# Reading a minibinder interface: the *Coccidioides* heat-stable 19 kDa antigen

The target was the heat-stable 19 kDa antigen of *Coccidioides immitis*, a fungus that causes Valley fever.

Target sequence: TPLASTTDLSYDTHYDDPSLALSGVTCSDGDNGMITKGYNTAGEIPNYPHVGGAFTVETWNSPNCGKCYKVTYNAKTIFLTAIDHSNSGFNIAKKSMDVLTNGRAEELGRIKVTYEEVASSLCGLK

The site brought together three stretches of the target: a strand and short helix around Y11 and D12, a loop around N87, and the segment from E106 to R110. A 94-residue minibinder faced it with helices 2 and 3.

Starting binder: QKKYTFEELSKLIDKVLEKSVKEFYKKFGKKYSRKELEKALKKFLRKFSYKSHVARKILNSMDNISEEEWRKLFKKIAEADRIIKELAEELLNQ

The two are predicted to dock like this:
């Protein structure tokens, strides 16, 4: 069995605002954007607060917009919806990182996670 | 896009926080109904949140700093966020 991929993960409280307008993130409009998929704010995304930027979303309208990642830290797992670009690893809502770290997001700052792309239905998307 | 050094980003964070605290006391010295205060404070917090987000984007693009330096800047941003949040919460509880 191949080893799961690893990368860095940190938080940005920008993504914690459920009224964050998706017109302001990388995965905004376009064929692959979140608005095109029917979501106008972060809070409307089915698995909010598990949202954020991913290194795989390189630019506007990336084919990786809206992809679901199973992210694991120790024995904890979240399903993360990629909505924005990140220059390094994953950069997610603090609430989401707190789930992953049992409330230690601010203490830890940045962690190493394993991840794999999974079916978008696991993030509640079609 | 401007490339930042450790000291340039550190100074930017300090300036953003200092200006935001000054704006806070100037704008919220009094003279608001509860409803007006909540609306104005929400707008203020959202404006600050965007500045904090920009600092974090800069930090996460830097490839010229050590892990220790990264953590110092990250904690500095988190502290600024906490200070602004605490000011807002204290005002709402008065």
């Amino acid at each position: 069995t191949p080893l799961a991929s690893t990368t860095d993960l940190s938080y940005d409280t920008h993504y914690d605002d459920p009224s964050l307008a998706l017109s302001g993130v990388t995965c905004s409009d376009g064929d692959n954007g979140m608005i095109t998929k029917g979501y106008n704010t972060a809070g409307e995304i089915p698995n909010y607060p598990h949202v954020g930027g991913a290194f795989t979303v390189e630019t506007w309208n990336s084919p990786n917009c809206g992809k679901c990642y199973k992210v694991t830290y120790n024995a904890k797992t979240i399903f993360l919806t990629a909505i924005d670009h990140s220059n390094s690893g994953f950069n997610i809502a603090k609430k989401s990182m707190d789930v992953l770290t049992n409330g230690r997001a601010e203490e830890l700052g940045r962690i190493k996670v394993t991840y794999e792309e999974v079916a978008s239905s696991l993030c509640g998307l079609k | 896009q401007k490339k930042y050094t450790f000291e340039e980003l550190s100074k930017l964070i300090d300036k953003v926080l200092e200006k935001s605290v000054k704006e806070f006391y100037k704008k919220f010295g009094k003279k608001y109904s509860r409803k007006e205060l909540e609306k104005a404070l929400k707008k203020f917090l959202r404006k600050f949140s965007y500045k904090s987000h920009v600092a974090r984007k800069i930090l996460n693009s830097m490839d010229n700093i050590s892990e220790e330096e990264w953590r110092k800047l990250f904690k500095k941003i988190a502290e600024a966020d906490r200070i602004i949040k605490e000011l807002a919460e204290e005002l709402l509880n008065q």

Each candidate was made by mutating the template, meaning the best design so far. All structures and binding effects were computed rather than measured. Mutations always refer to the binder, and target residues are labelled as such.

## Candidate 1

V54I changed a helix 2 residue with no steady target contact. R71Q replaced a helix 3 arginine that hydrogen-bonded to the backbone of target L108 and R110. Relative to the template, the pair was predicted to strongly disfavor complex formation. No reliable pose emerged, and the start remained the template. Glutamine may have been a poor partner for that backbone, although V54I could also have contributed.

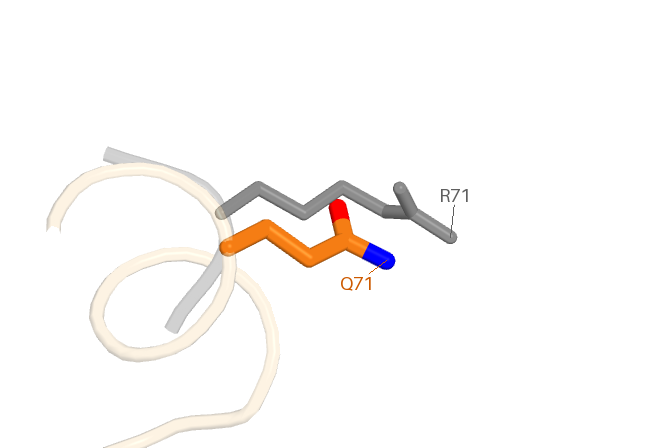
R71Q, with the old side chain gray and the new one orange; target residues, blue in close-ups, are too distant to appear here. The close-ups each come from a single predicted structure, whose polar contacts are dashed; the text counts only contacts that most of the models share.

## Candidate 2

N60I and S61Q changed helix 2 residues that respectively grazed and rested against target N87. On helix 3, E67Y replaced a salt-bridge partner of target R110, and F74Q a ring lying against target Y11 and G109. According to the structural model, the set greatly decreased binding, and it was dropped. The binder could not be placed confidently, perhaps because a charge pair and aromatic packing were removed together.

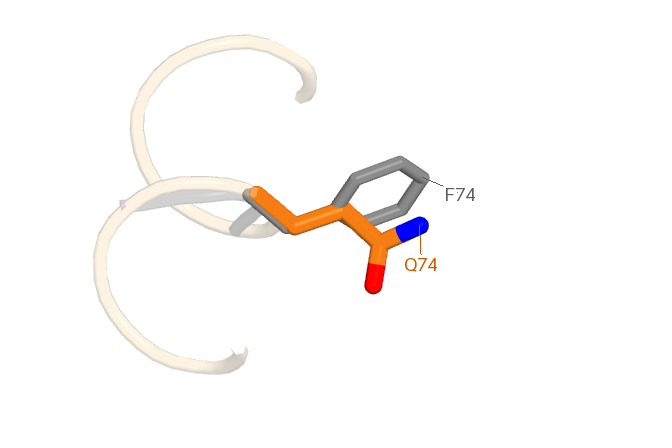
F74Q, with no target residue near enough to draw.

## Candidate 3

The mutations were N60L, R71H, F74Y and D81E. N60 had brushed target N87, S88 and N91, and D81 on helix 3 had brushed target T13. R71 bonded to the target backbone, while F74 lay against target Y11 and G109. After these mutations, the binder showed a predicted gain in affinity and became the template.

L60 packed against target S88 and N91, and H71 kept the bond to target L108. Y74 added a hydrogen bond to the backbone of target Y11, and E81 bonded to target T13. Elsewhere, binder R56 gained packing against target Y11, and the binder's K57 backbone bonded to target N87. Tyrosine's hydroxyl and glutamate's longer reach plausibly helped, but no mutation was isolated.

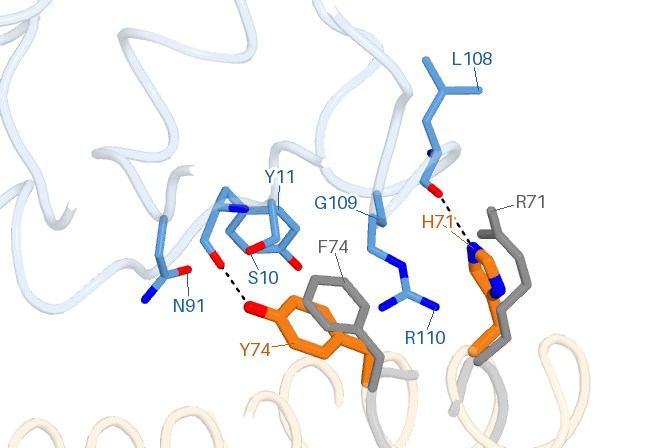
F74Y and R71H beside target Y11, L108, G109 and R110.

## Candidate 4

R46Q replaced a helix 2 arginine salt-bridged to target D17, while K26E and K51D changed lysines without steady target contacts. Built from the new template, this variant was modelled as the stronger binder, and all three mutations were carried forward.

Q46 only skimmed target D17 and S19, and neither new acid engaged the target, so contacts did not explain the gain. Each mutation reduced positive charge, which may have eased repulsion within this lysine-rich binder.

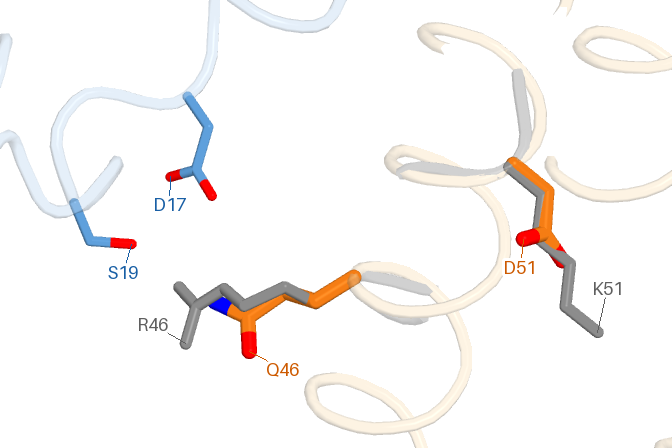
R46Q and K51D, with target D17 and S19.

## Candidate 5

Y4F changed a loop residue off the interface, S61D a serine against target N87, and K75R a helix 3 lysine bonded to the backbone of target E106 and E107. With these included, the binder was expected to track the template closely, and they were not kept.

D61 still met target N87, but R75 made no steady contact, and binder K57 and H71 lost their hydrogen bonds. Those bonds apparently mattered little here.

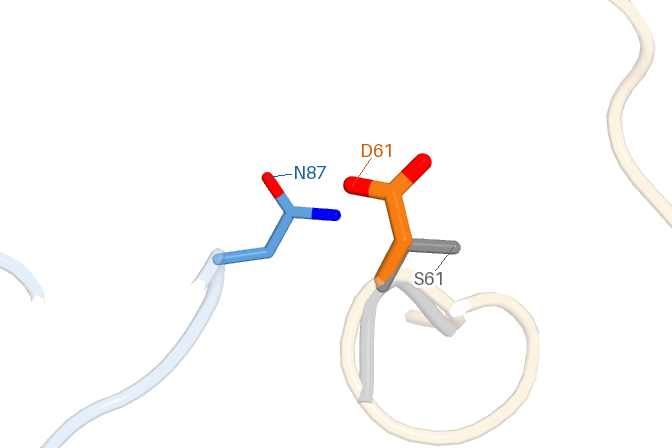
S61D next to target N87.

## Candidate 6

K42H, R56M and S61T all lay on helix 2. K42 had grazed target S19, and S61 rested on target N87. R56 packed against target Y11 and D12 and hydrogen-bonded to the target's Y11 backbone and T13. The short version: likely much worse binding, with no dependable pose, so the template stayed. Methionine lacks arginine's charge and hydrogen-bond donors, making R56M the leading suspect.

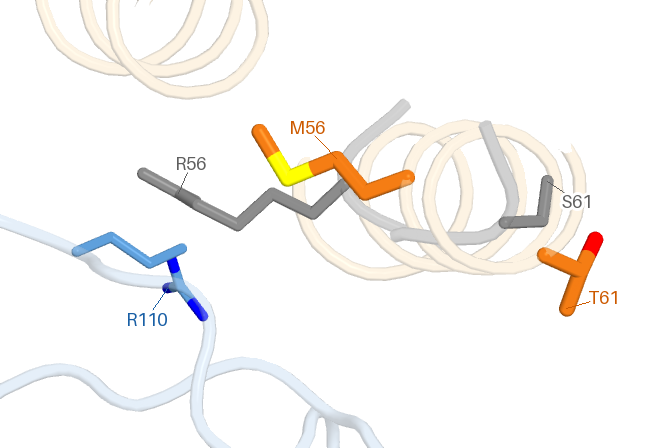
R56M and S61T, with target R110.

## Candidate 7

Q46S shortened a residue at the fringe of target D17 and S19. W70T removed a helix 3 indole lying across target G109 and R110. In the prediction, the pair seemed to strongly disfavor complex formation and was discarded.

S46 had no steady contact, and T70 scarcely reached target R110. Binder Y74 and K75 gained some packing, but binder E67 lost its salt bridge, and K57 and H71 their hydrogen bonds. Glycine leaves backbone exposed for a broad ring to cover, and threonine was probably too small for that job.

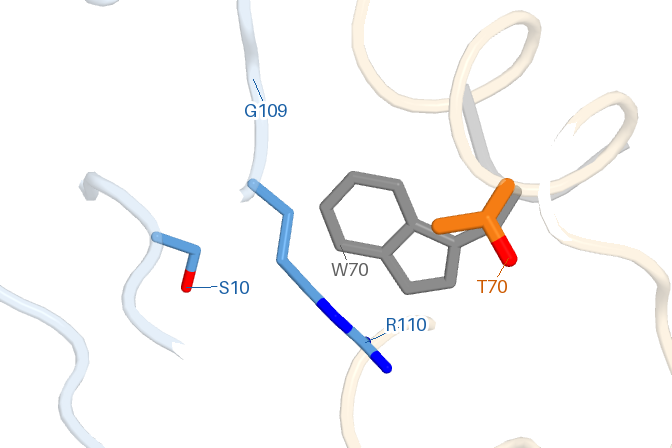
W70T near target S10, G109 and R110.

## Candidate 8

L60N replaced the leucine against target S88 and N91, and H71R the histidine bonded to target L108. F6Y and E79K changed residues outside the interface. According to the structural model, binding was essentially unaffected, and the template stood.

N60 made only glancing contacts, whereas R71 bonded to the backbone of both target L108 and R110. Binder K75 lost its bond to target E107. Small gains and losses may have cancelled.

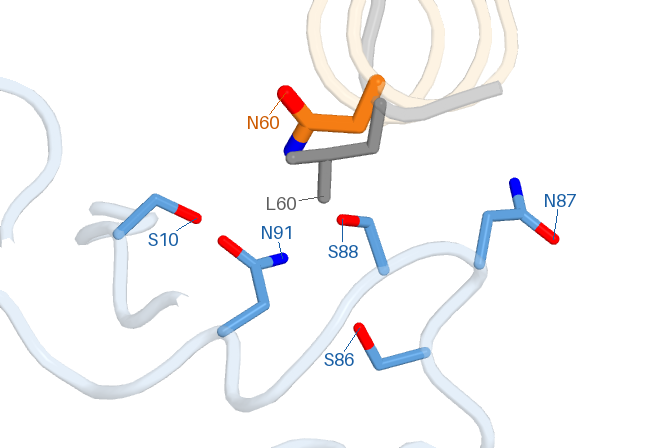
L60N among target S10, N87, S88 and N91.

## Candidate 9

Q46R, L60N and Y74F restored three starting residues. Q46 had skimmed target D17 and S19, L60 covered target S88 and N91, and Y74 bonded to target Y11. After these mutations, the binder showed a large predicted loss in affinity and was set aside.

There was no trustworthy pose to inspect. Since L60N had been tolerated in candidate 8, the loss probably depended on its companions.

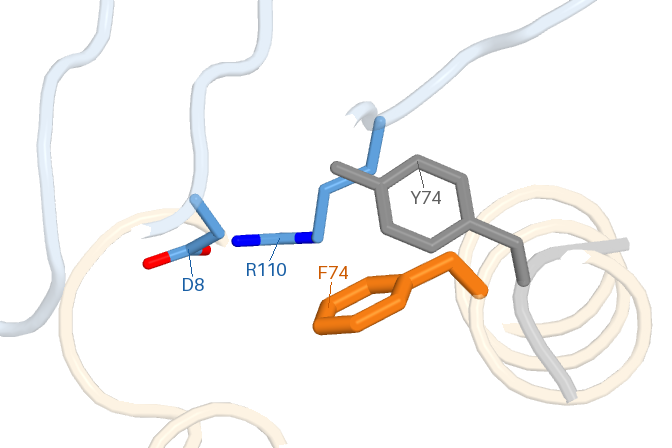
Y74F, with target D8 and R110.

## Candidate 10

A55L changed a noncontacting helix 2 residue, while H71R and Y74F replaced the backbone partners of target L108 and Y11. The resulting variant was computed to be neither stronger nor weaker than the template, which was retained.

F74 packed against target Y11 and G109 without a hydrogen bond, and R71 added one to target R110. Binder W70 lost contact with target G109, and binder K75 its bond to target E107. Arginine may have offset the missing hydroxyl, or neither mattered much.

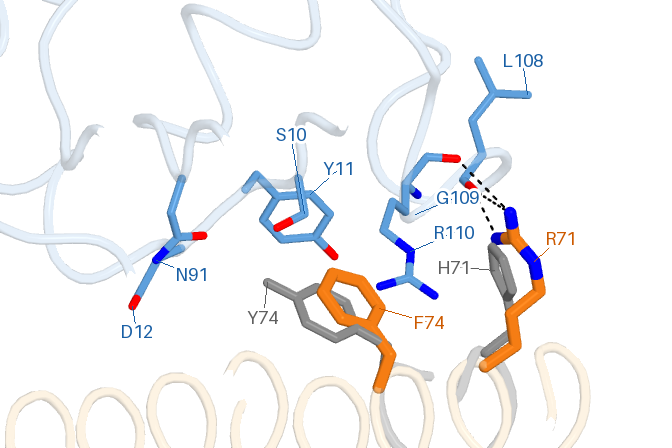
Y74F and H71R beside target Y11, L108, G109 and R110.

## Candidate 11

R56D reversed the charge of the residue engaging target Y11, D12 and T13, and L60M replaced the leucine on target S88 and N91. With both included, the binder was expected to fall far below the template, and neither was kept. No convincing pose was found. An aspartate facing target D12 would probably be repelled, although methionine's share was unknown.

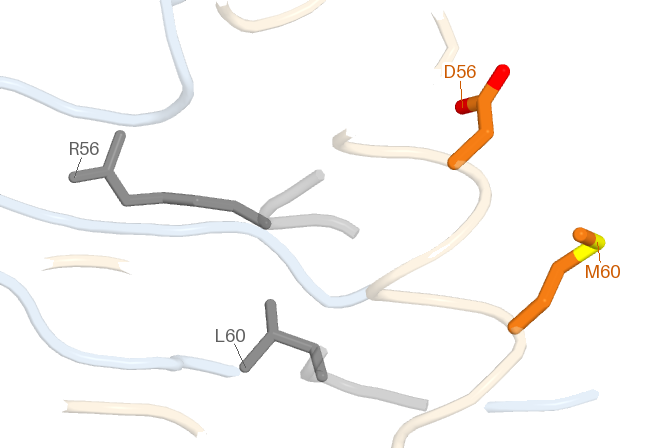
L60M and R56D, with no target residue within drawing range.

## Candidate 12

S49W enlarged a helix 2 serine that grazed target H14. R56H replaced the arginine at target Y11, D12 and T13, and W70Q the ring over target G109 and R110. In short, the prediction was much worse binding, so the template held. The pose was uncertain, plausibly because major contacts on both helices had been disturbed at once.

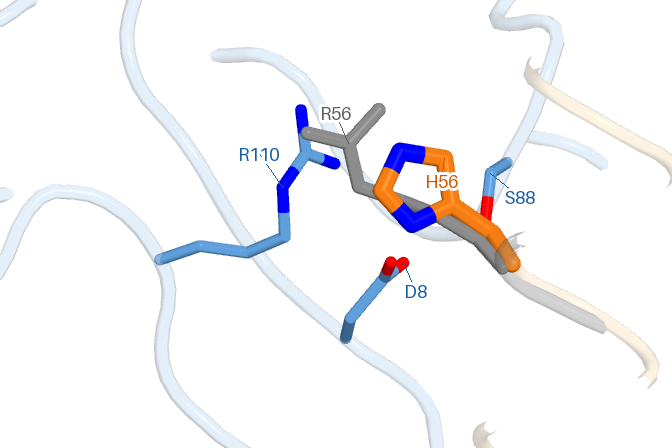
R56H, with target D8, S88 and R110.

## Candidate 13

On helix 3, Y74M replaced the ring at target Y11. A78K changed an alanine packed against target E106, and R82K an arginine salt-bridged to that same glutamate. Relative to the template, the trio was predicted to strongly disfavor complex formation and was dropped.

No reliable pose resulted. Lysine can pair with glutamate, but it may not have fitted the space alanine occupied. The other mutations could also have been responsible.

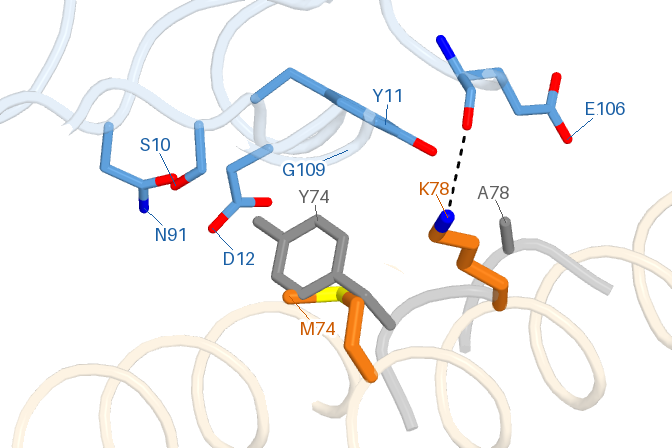
A78K and Y74M, with target Y11, E106 and G109.

## Candidate 14

K19E on helix 1 and L87K on helix 3 changed residues with no steady target contact. According to the structural model, they slightly increased binding, and this candidate became the template.

Neither new side chain engaged the target, and binder K75 lost its bond to target E107. The contacts left this small gain unexplained.

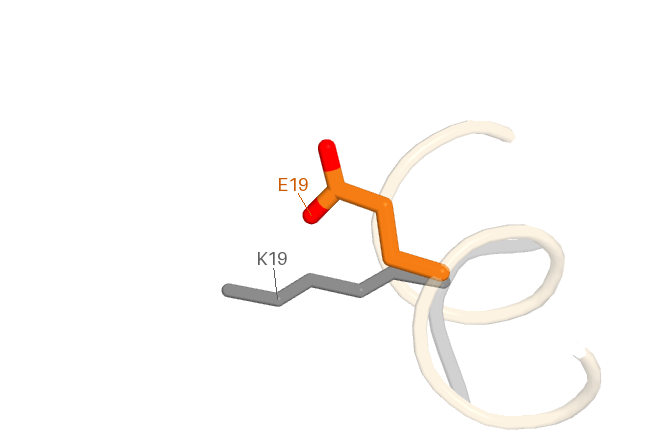
K19E, with no target residue close enough to show.

## Candidate 15

H71R and Y74F again replaced the backbone partners of target L108 and Y11, now without other mutations. Afterward, the binder showed predicted parity in affinity with the template, which stayed.

R71 bonded to target L108 and R110, and F74 lay against target Y11 and G109. Binder R56 shifted its hydrogen bond from target T13 to Y11, while binder H53 and W70 lost some packing. The site seemed to accept either arrangement.

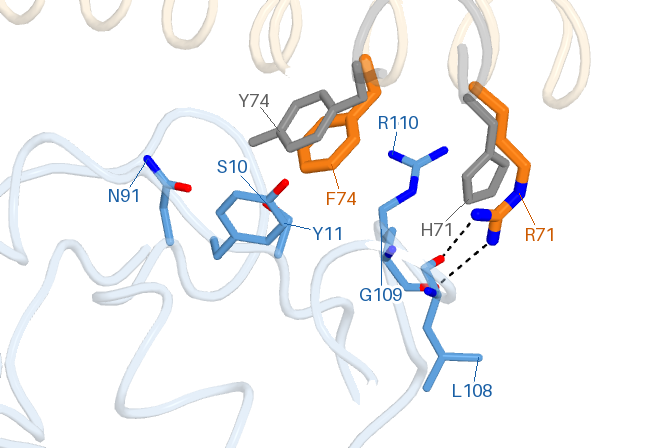
Y74F and H71R near target Y11, L108, G109 and R110.

## Candidate 16

L17K on helix 1 and L91K on helix 3 replaced leucines without steady target contacts, and L60N the leucine on target S88 and N91. This variant was modelled as the weaker binder and was not kept.

N60 touched the target only lightly, and binder R56 traded its bond to target T13 for packing on target Y11. Because L60N had been tolerated once before, the lysines may have done harm by loosening the packing between the binder's helices.

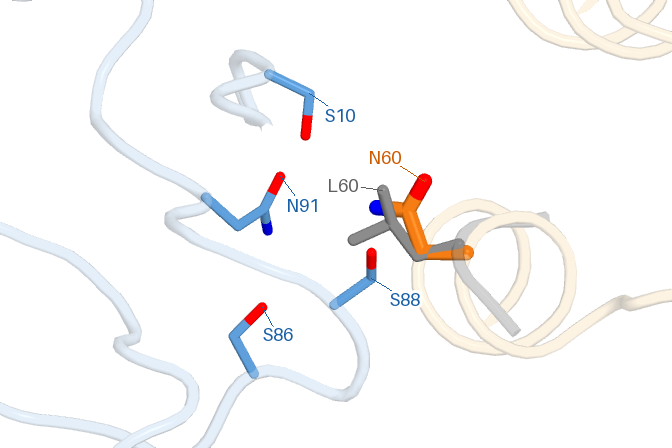
L60N beside target S10, S86, S88 and N91.

## Candidate 17

L60N and Y74N put asparagines in place of the leucine on target S88 and N91 and the tyrosine on target Y11. E79K changed a noncontacting residue. With these included, the binder was expected to roughly match the template, which remained in place.

N74 hardly reached target G109, but N60 hydrogen-bonded to target S10. Binder S49 bonded to target H14, binder H53 met target Y15, and binder R56 moved its bond from target T13 to Y11. These contacts may have compensated for the lost ring.

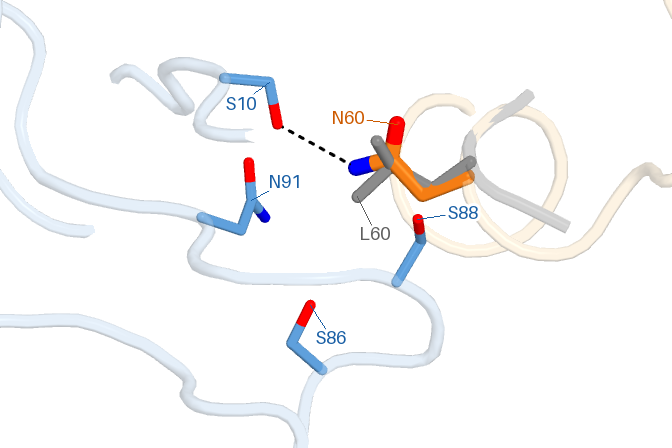
L60N with target S10, S86, S88 and N91.

## Candidate 18

R56L replaced an arginine that, in this template, formed a salt bridge with target D12 and a hydrogen bond with target T13. W70Y shrank the ring over target G109 and R110. The short version: likely far worse binding, and both were discarded. No pose was dependable. Leucine could supply neither polar interaction, a plausible cause, though the smaller ring may have added to the loss.

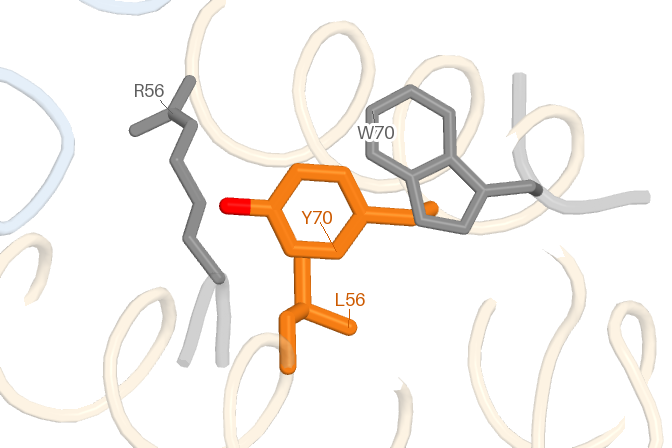
R56L and W70Y, with no target residue near enough to draw.

## Candidate 19

H53Q changed a helix 2 histidine contacting target D12 and H14, and R56K the arginine at target D12 and T13. L60R replaced the leucine on target S88 and N91, and E81Y the glutamate bonded to target T13. Relative to the template, the set was predicted to strongly disfavor complex formation and was rejected.

The binder could not be placed reliably. Lysine preserved the charge at position 56, but altering three partners of target D12 and T13 together probably disrupted that polar network.

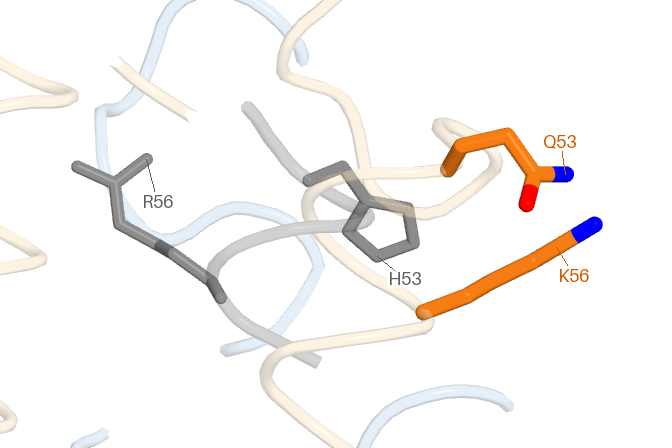
H53Q and R56K, with no target residue within drawing range.

## What the target wants from a binder

The best design was candidate 14, predicted to bind far better than the start. It carried K19E, K26E, R46Q, K51D, N60L, R71H, F74Y, D81E and L87K.

Final binder: QKKYTFEELSKLIDKVLEESVKEFYEKFGKKYSRKELEKALKKFLQKFSYDSHVARKILLSMDNISEEEWHKLYKKIAEAERIIKEKAEELLNQ

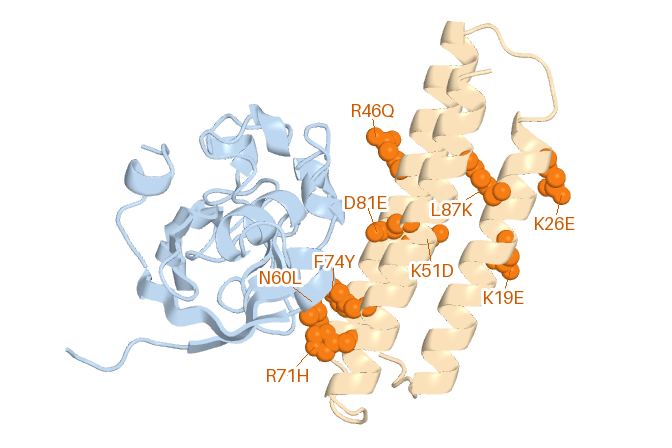
The final complex, with the target pale blue, the binder pale orange and side chains that differ from the start as orange spheres.

The predictions favored polar partners for target D12 and T13, supplied by binder H53, R56 and E81. They also favored a broad ring, binder W70, over target G109 and R110, with binder E67 pairing with that arginine. Every candidate that replaced R56 or W70 fared far worse, although each carried other mutations too.

Other binder positions were more flexible. Position 71 accepted histidine or arginine as a partner for the target backbone, and position 61 accepted serine or aspartate. Leucine at 60 and tyrosine at 74 provided packing, yet asparagine at 60 and phenylalanine or asparagine at 74 were tolerated in some combinations.

More tentatively, the predictions favored less positive charge overall and a small residue at 78. They argued against putting lysines in place of binder L17 and L91, and most consistently against giving up R56 or W70.